# Antibody Fv changes at an acyl carrier protein interface

The target was acyl carrier protein from Eubacteriales: MDERKLLEIIAEFTNYDADQLEPDMHFVDDLGIDSLDLAQIILSAESEFDVELEEEVADGIETVGDAIELLKAKLEEQE

The starting Fv, numbered sequentially along each chain, was: VH: QVHLEESGGGLVKPGGSLRLSCVASGFDFEKSSLSWIRQAPGKGLEWLSYIKQRSTITSNADSMKGRFTISRDNARSSLYLQVHSLRVEDTAVYYCARHIFHRKNLTDDFYHWGQGTLVTVSS VL: QSALTQPPSASGTPGQRVTISCSGSSSNIGSDNVHWYQQLPGTAPKLLIYSNNNRPSGVPDRFSGSRSGTSASLAISGLRSEDEADYYCAAVDFSLVELVFGTGTKVTVL

Computed backbone of the complex, before any changes:
């Protein structure tokens, strides 16, 4: 799994480059990511990684690290 | 102190084009996300398009696909909506609005609105 | 085009309590916070309630909001003549990847 590509998708919606994103950064407080941004990030991640993410996956995601772990879990689920 | 002012509306024939503008002041425009929203006479609000601080990040309502293009010029603190192939159904007041974060939640709320610019599409 | 469903009208006399429902689905109200806008006649909308139940500065506490399941509600207690306006709910729809407004409710003060 290429975490770097997920970080690149997230960074597009922020004032940071992908290499500046750290796992403990919060989407709202640190990155200024809103609900419409998150919906677009989910759509882009689904396309990039060829996965299906459900709306309820947004539940409980607060940080960059949460997003990484969710994607890892989804990719393992699909084998 | 925060101010958004739309312009560029007017009377246009079906099939025509317009460029709507929104000039902003009183906030850090280049760090703000902005939207266009319209309201047909006597009708409800319809979100059209959204642009992030980085001009390459945009989203459009599916109903606007291919006819409306959002853009921004941070040096001029200006937001634009290029509208093509106009139809009578596009007659509306067009608003620009600034997105605001409220630190407790993921939110998309429009705290600051302009006064609107009227587009009338008529033969 | 998808929209959140609101009653087209509501009415009350001065001092009465009026409520406005906003009905959606799991992909919008069920997954996102709800905002409310007031539009006085001839003016631009203004934010009335954000993130379900929070009031911006300058909005009186007789306006309150709630969200449960796939529905939201706006309440106006102590109805006053200046509350005569159109009211819209709004949320992001995660399936459409769009920001959606409610159909709107005209509040009339009798």
């Amino acid at each position: 799994m290429d975490e770097r590509k997920l970080l690149e998708i997230i960074a597009e919606f922020t004032n940071y480059d992908a290499d500046q994103l750290e796992p403990d950064m919060h989407f709202v407080d640190d990155l200024g990511i809103d609900s419409l941004d998150l919906a677009q990030i989910i759509l882009s991640a689904e396309s990039e990684f060829d996965v299906e993410l459900e709306e309820e996956v947004a539940d409980g995601i607060e940080t960059v690290g949460d997003a990484i772990e969710l994607l890892k879990a989804k990719l393992e689920e699909q084998e | 102190q925060v101010h958004l002012e739309e312009s560029g509306g007017g009377l246009v024939k079906p099939g025509g084009s317009l460029r709507l503008s929104c000039v902003a002041s009183g906030f850090d425009f280049e760090k703000s996300s902005l939207s266009w929203i319209r309201q047909a006479p006597g009708k409800g609000l319809e979100w059209l398009s959204y642009i992030k601080q980085r001009s390459t990040i945009t989203s459009n309502a599916d109903s606007m696909k291919g006819r409306f293009t959002i853009s921004r010029d941070n040096a001029r603190s200006s937001l634009y909506l290029q509208v093509h192939s106009l139809r009578v159904e596009d007659t509306a007041v067009y608003y620009c609005a600034r997105h605001i974060f409220h630190r407790k939640n993921l939110t998309d709320d429009f705290y600051h609105w302009g006064q609107g610019t009227l587009v009338t599409v008529s033969s | 085009q998808s929209a959140l469903t609101q009653p087209p009208s509501a009415s009350g006399t001065p001092g009465q309590r009026v409520t406005i429902s906003c009905s959606g689905s799991s992909s919008n109200i069920g997954s996102d916070n709800v905002h409310w806008y007031q539009q006085l006649p001839g003016t631009a909308p203004k934010l009335l309630i954000y993130s379900n139940n929070n009031r911006p500065s300058g909005v009186p506490d007789r306006f309150s909001g709630s969200r449960s399941g796939t529905s939201a509600s706006l309440a106006i207690s102590g109805l006053r003549s200046e509350d005569e306006a159109d009211y819209y709910c709004a949320a992001v729809d995660f399936s459409l990847v769009e920001l959606v407004f409610g159909t709107g409710t005209k509040v009339t003060v009798l």

All structures and binding outcomes described here were computational predictions, and none was measured.

## VL loops and VH CDR3

The first candidate carried VL S27N, at a CDR1 serine that rested against target Glu55. Predicted binding was about the same, and the starting design remained the incumbent. Asn27 only grazed Glu55, suggesting that this contact contributed little.

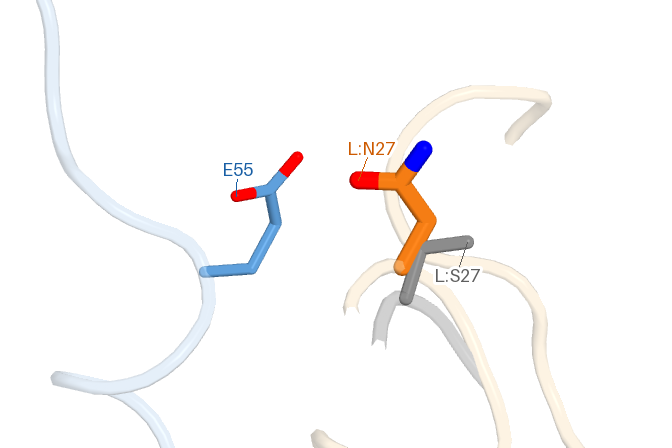
VL S27N beside target Glu55, with the old side chain in gray, the new one in orange and the target in blue. Only one of the repeated predictions is pictured each time, with dashes for its possible hydrogen bonds; the text counts only contacts that most of the models share.

VH D108E lengthened a CDR3 aspartate that lay against target Asp34 despite their shared negative charge. The modelled interaction got weaker. Glu108 stayed close to Asp34, while VL Ser27 lost its contact with target Glu55. The longer side chain probably fitted less well without relieving the repulsion.

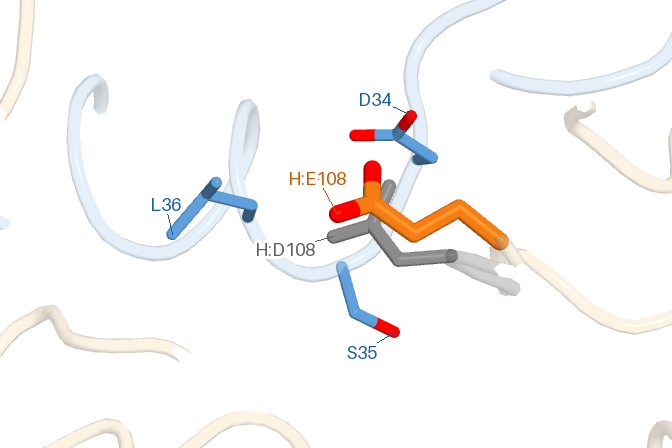
VH D108E with target Asp34, Ser35 and Leu36.

VL F94L replaced a CDR3 phenylalanine that contacted target Ser35, Leu38, Ala39, Ile42 and Ala58. Predicted binding was far weaker, and the complex could not be placed reliably. Although leucine is also hydrophobic, this largely nonpolar patch may have needed the broader aromatic ring.

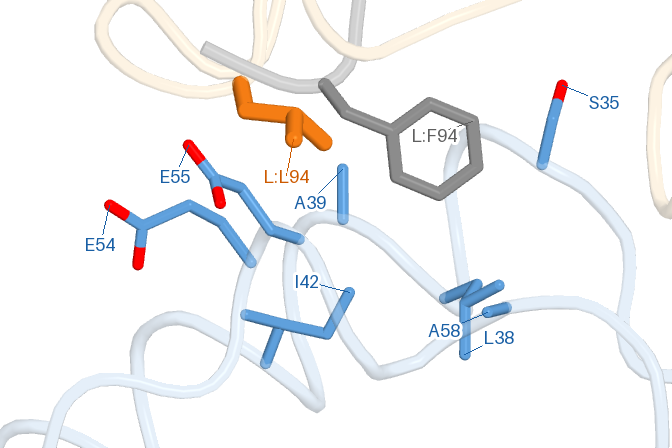
VL F94L with target Leu38, Ala39, Ile42 and Ala58.

At the neighbouring position, VL S95F changed a serine that only brushed target Glu55. The modelled interaction was essentially unchanged. Phe95 made similarly marginal contact, so the ring apparently found no useful surface to cover.

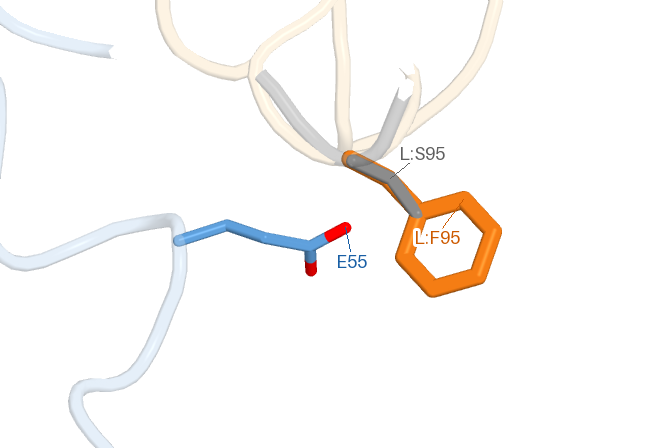
VL S95F with target Glu55.

## Around target Asp34 and Ser35

VH Y50K replaced a CDR2 tyrosine that hydrogen-bonded to target Asp34 and Asp37 and leaned on Leu36. This candidate was predicted to bind far more tightly and became the incumbent. Lys50 formed a salt bridge with Asp34, as did VH Lys52. VH Gln53 gained a hydrogen bond to target Asn15, and the backbone of VH Lys104 bonded to target Asp29, although VL Phe94 lost contact with target Ser35. A positive charge probably complemented this acidic patch better than a neutral hydroxyl.

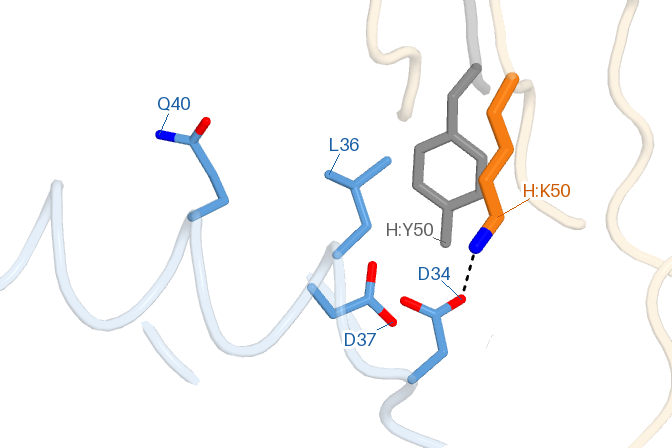
VH Y50K with target Asp34, Leu36, Asp37 and Gln40.

On that background, VH L106Y was combined with VL D32S. Leu106 had contacted target Val28, Asp34 and Ser35, and Asp32 had hydrogen-bonded to Ser35. Predicted binding held level, and neither change was kept. Tyr106 additionally reached target Ile33 and bonded to the Ile61 backbone, whereas Ser32 made no stable contact. VH Asp108 gained hydrogen bonds to Ser35, but VH Thr107 lost its backbone bond there and VH Lys52 its bridge to Asp34. The gains and losses may have cancelled.

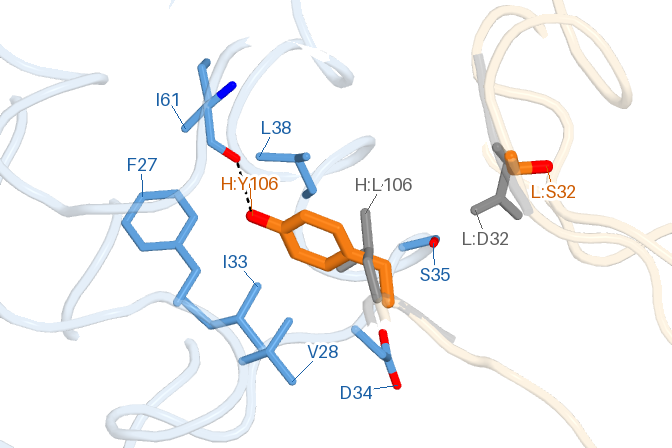
VH L106Y and VL D32S with target Val28, Ile33, Asp34, Ser35 and Ile61.

VH D108E was then tried with Lys50 present. Asp108 still lay against target Asp34 and also hydrogen-bonded to the Leu36 backbone. The change was predicted to weaken binding. Glu108 lacked that backbone bond, and the contacts that VH Lys52, Gln53 and Lys104 had gained with Y50K disappeared. New contacts, including a bridge from VH Lys50 to target Asp37, apparently did not make up for disturbing this polar network.

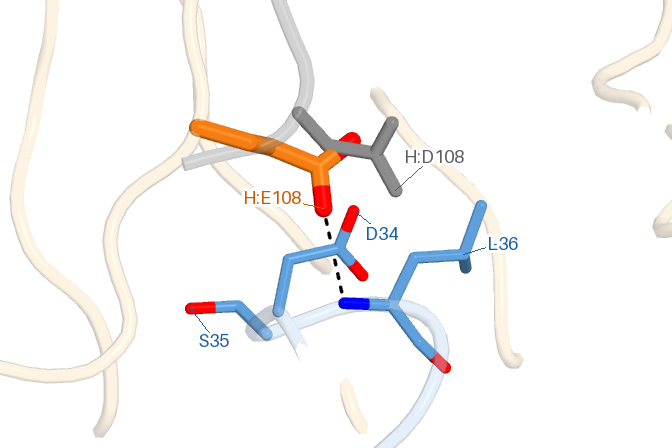
VH D108E with target Asp34, Ser35 and Leu36.

## The nonpolar patch and the Glu55 edge

VL F94Q put a polar amide in place of the ring covering target Leu38, Ala39, Ile42 and Ala58. The modelled interaction became much weaker. Gln94 merely skimmed target Ser35, Ala39 and Ile42, consistent with a loss of hydrophobic burial that a new contact between VH Ile57 and target Glu12 could not offset.

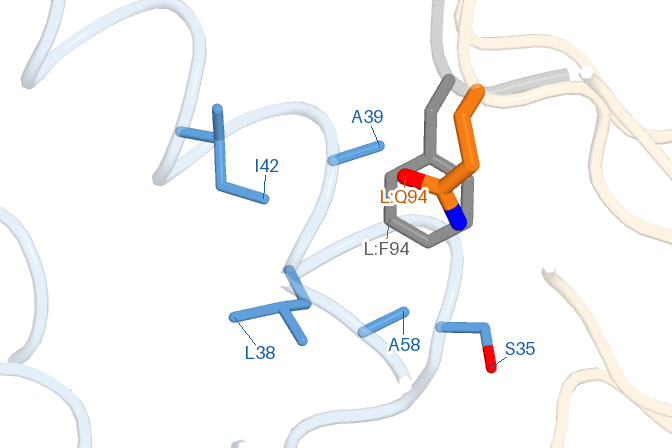
VL F94Q with target Ser35, Leu38, Ala39, Ile42 and Ala58.

VL S31N changed a CDR1 serine that hydrogen-bonded to the backbone of target Glu55. Predicted binding scarcely moved. Asn31 kept the bond and contacted target Glu55 and Glu56, and VL Ser95 also bonded to Glu55, while VH Gln53 released target Asn15. Extra contacts at this edge seemed to bring little net benefit.

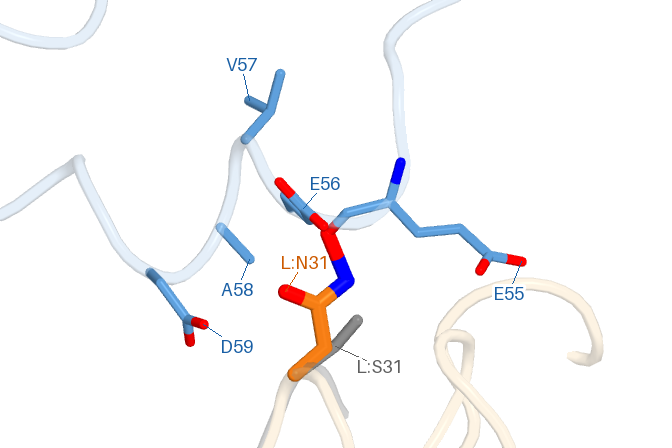
VL S31N with target Glu55 through Asp59.

In the same loop, VL S26T added a methyl group to a serine at the fringe of target Glu55. This candidate was predicted to bind about as tightly as the incumbent. Thr26 remained marginal, probably too peripheral for the methyl to matter.

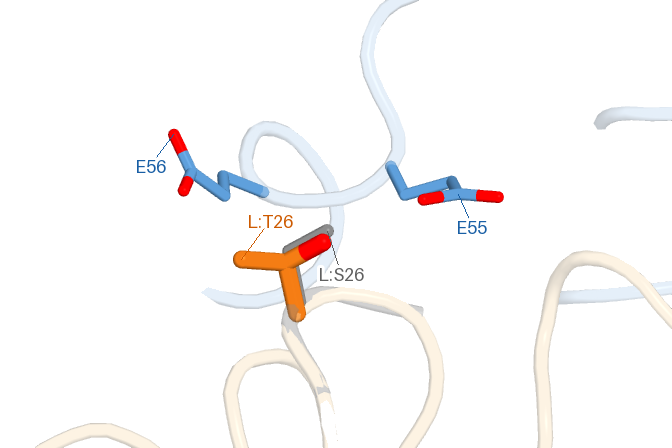
VL S26T with target Glu55 and Glu56.

The next candidate paired VH I57T with VL F94K. Ile57, in CDR2, had rested on target Phe13, and Phe94 on the nonpolar patch. Predicted binding was weaker. Thr57 kept the Phe13 contact and bonded to the backbone of target Glu12, and nearby VH residues gained contacts, but Lys94 only grazed target Ser35, Ala39 and Glu55. Given the earlier Phe94 variants, losing the ring was the likelier cause, although this pair did not isolate it.

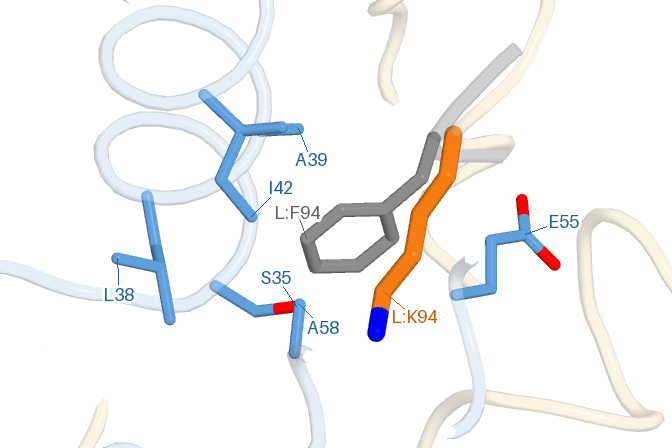
VL F94K with target Ser35, Leu38, Ala39, Ile42, Glu55 and Ala58.

VL V97I enlarged a CDR3 valine lying against target Ala39 and Gln40. The modelled interaction stayed comparable, so valine was retained. Ile97 extended to target Leu43, while the bond between VH Gln53 and target Asn15 was lost. The site appeared to have room for a slightly larger branched residue.

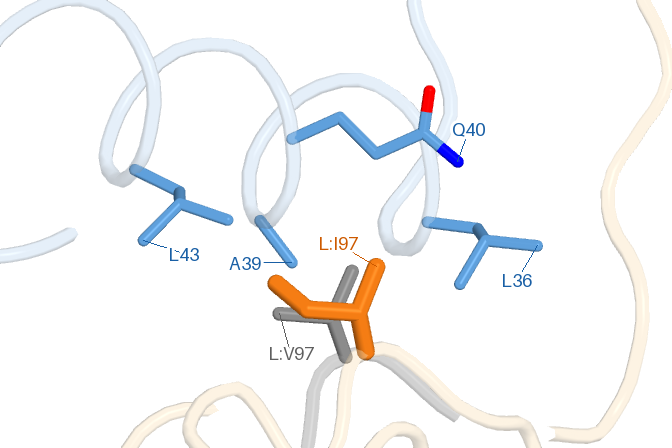
VL V97I with target Leu36, Ala39, Gln40 and Leu43.

## Target Ser35, Leu36 and the surrounding loops

VL D32E and VL V92I each added a carbon near target Ser35. Asp32 had hydrogen-bonded to that serine, and Val92, in CDR3, had contacted it and target Leu36. Together they were predicted to weaken binding greatly, and no dependable binding geometry emerged. Crowding around Ser35 was plausible, but neither change could be singled out.

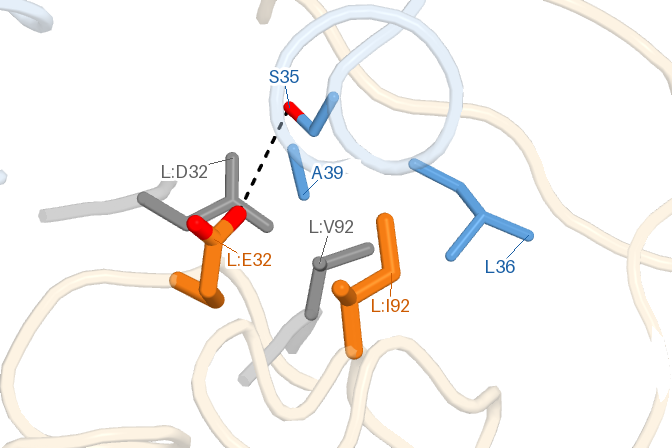
VL D32E and V92I with target Ser35, Leu36 and Ala39.

VH K50W exchanged the lysine that bridged to target Asp34 for a bulky aromatic residue. The candidate was predicted to bind far more weakly. Trp50 lay against Asp34 and Leu36, but the Fv shifted, breaking the contacts of VH Gln53, Lys104 and Leu106 with target Asn15, Asp29 and Asp34, respectively. As with tyrosine, a neutral ring seemed a poor substitute for positive charge here.

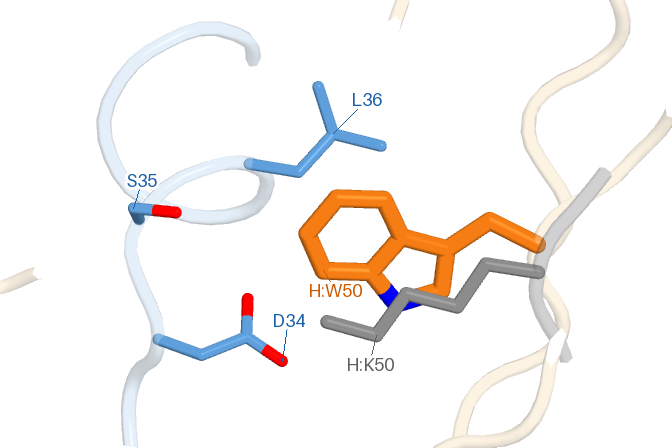
VH K50W with target Asp34, Ser35 and Leu36.

VH R54Y and VH S59K were introduced together in CDR2. Arg54 had hydrogen-bonded to the backbone of target Thr14, and Ser59 had touched target Leu36. The modelled interaction got stronger, and both changes entered the incumbent. Tyr54 settled against target Asn15, which lost its bond to VH Gln53, and Lys59 spanned Leu36 and Gln40. Either new contact could have helped, as could placing a positive charge elsewhere on the acidic surface.

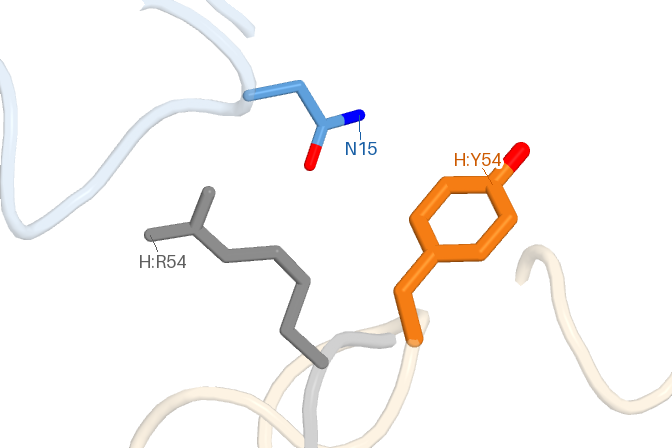
VH R54Y with target Asn15, the old binder superimposed on the new pose.

VH I57V and VL S27A trimmed an isoleucine resting on target Phe13 and a serine that by then lacked a stable partner. Predicted binding was little changed, and the incumbent stood. Val57 still reached Phe13 and Ala27 brushed target Glu55, suggesting that the removed atoms were dispensable.

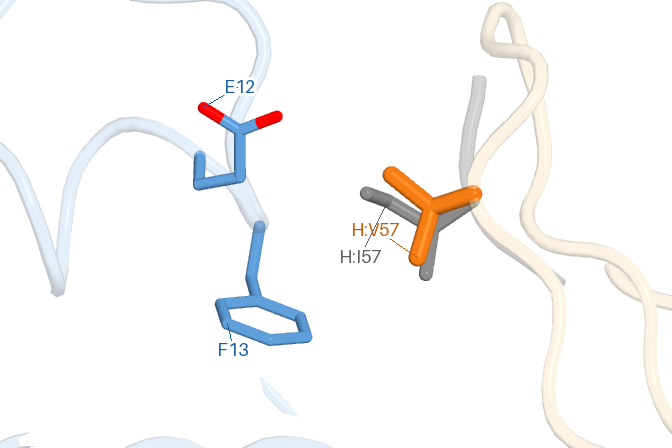
VH I57V with target Glu12 and Phe13.

VH Y54K replaced the tyrosine lying against target Asn15. No clear difference in predicted binding followed, and tyrosine was kept. Lys54 bonded to the backbone of target Thr14, as arginine had. This tolerance suggested that Lys59 mattered more in the earlier pair, although S59K was never tried alone.

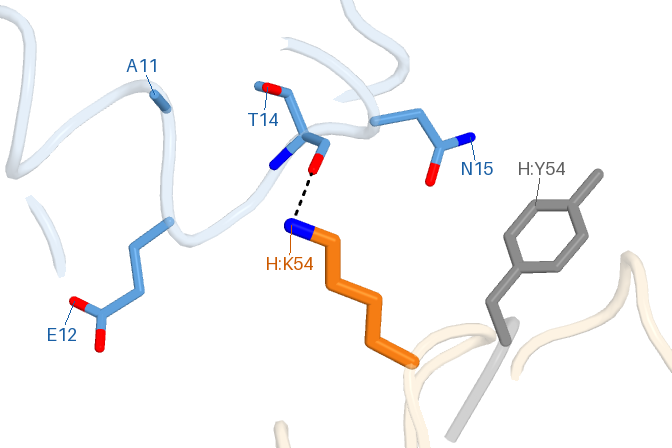
VH Y54K with target Ala11, Glu12, Thr14 and Asn15, the old binder superimposed on the new pose.

VL F94L was combined with VL V97M. Phe94 had covered target Leu38, Ala39 and Ile42, and Val97 had contacted target Ala39 and Gln40. Predicted binding was far weaker, and the Fv had no reliable placement. F94L alone had behaved similarly, so it probably sufficed to explain the result, leaving the effect of methionine unknown.

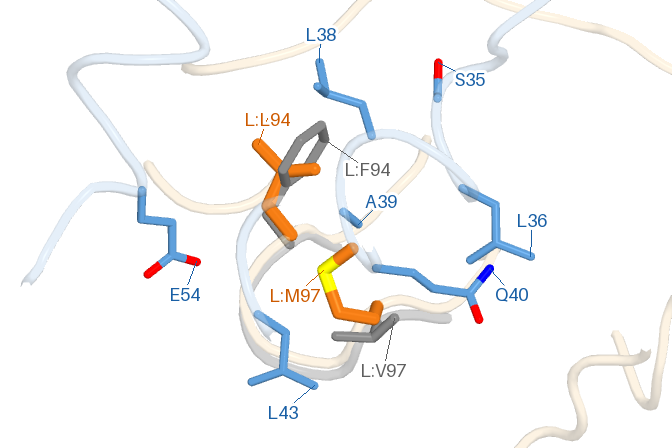
VL F94L and V97M with target Leu38, Ala39, Gln40 and Leu43, the variant superimposed on the earlier design's pose.

## The whole interface

The best design carried VH Y50K, R54Y and S59K with an unchanged VL, and was predicted to bind far more tightly than the start, with a confidently modelled interface.

Its sequence was: VH: QVHLEESGGGLVKPGGSLRLSCVASGFDFEKSSLSWIRQAPGKGLEWLSKIKQYSTITKNADSMKGRFTISRDNARSSLYLQVHSLRVEDTAVYYCARHIFHRKNLTDDFYHWGQGTLVTVSS VL: QSALTQPPSASGTPGQRVTISCSGSSSNIGSDNVHWYQQLPGTAPKLLIYSNNNRPSGVPDRFSGSRSGTSASLAISGLRSEDEADYYCAAVDFSLVELVFGTGTKVTVL

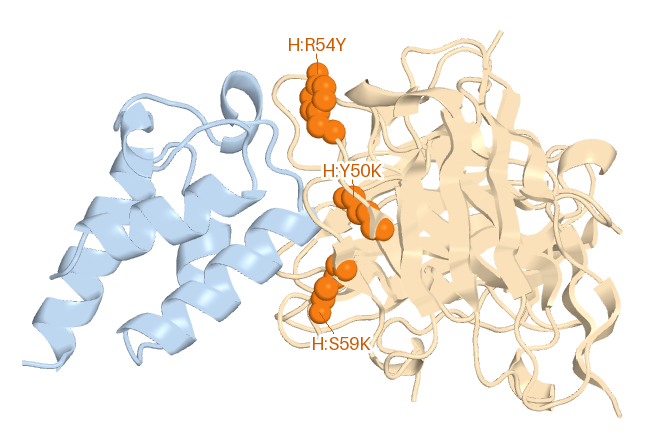
The final complex, with the target in pale blue, the binder in pale orange and the side chains changed from the start as orange spheres.

The predictions favored positive charge facing target Asp34 and Asp37, supplied by VH Lys50 and Lys52, and an aromatic ring at VL position 94 over target Leu38, Ala39 and Ile42. They also favored VH Lys59 near target Leu36 and Gln40, accompanied by tyrosine or lysine at VH position 54. The VL residues facing target Glu55 tolerated changes without benefit, as did VH Ile57 and VL Val97 when exchanged for similar branched residues.

The changes to avoid, by these predictions, were a neutral aromatic residue at VH position 50, loss of the VL Phe94 ring, glutamate at VH position 108, and joint enlargement of VL Asp32 and Val92 beside target Ser35.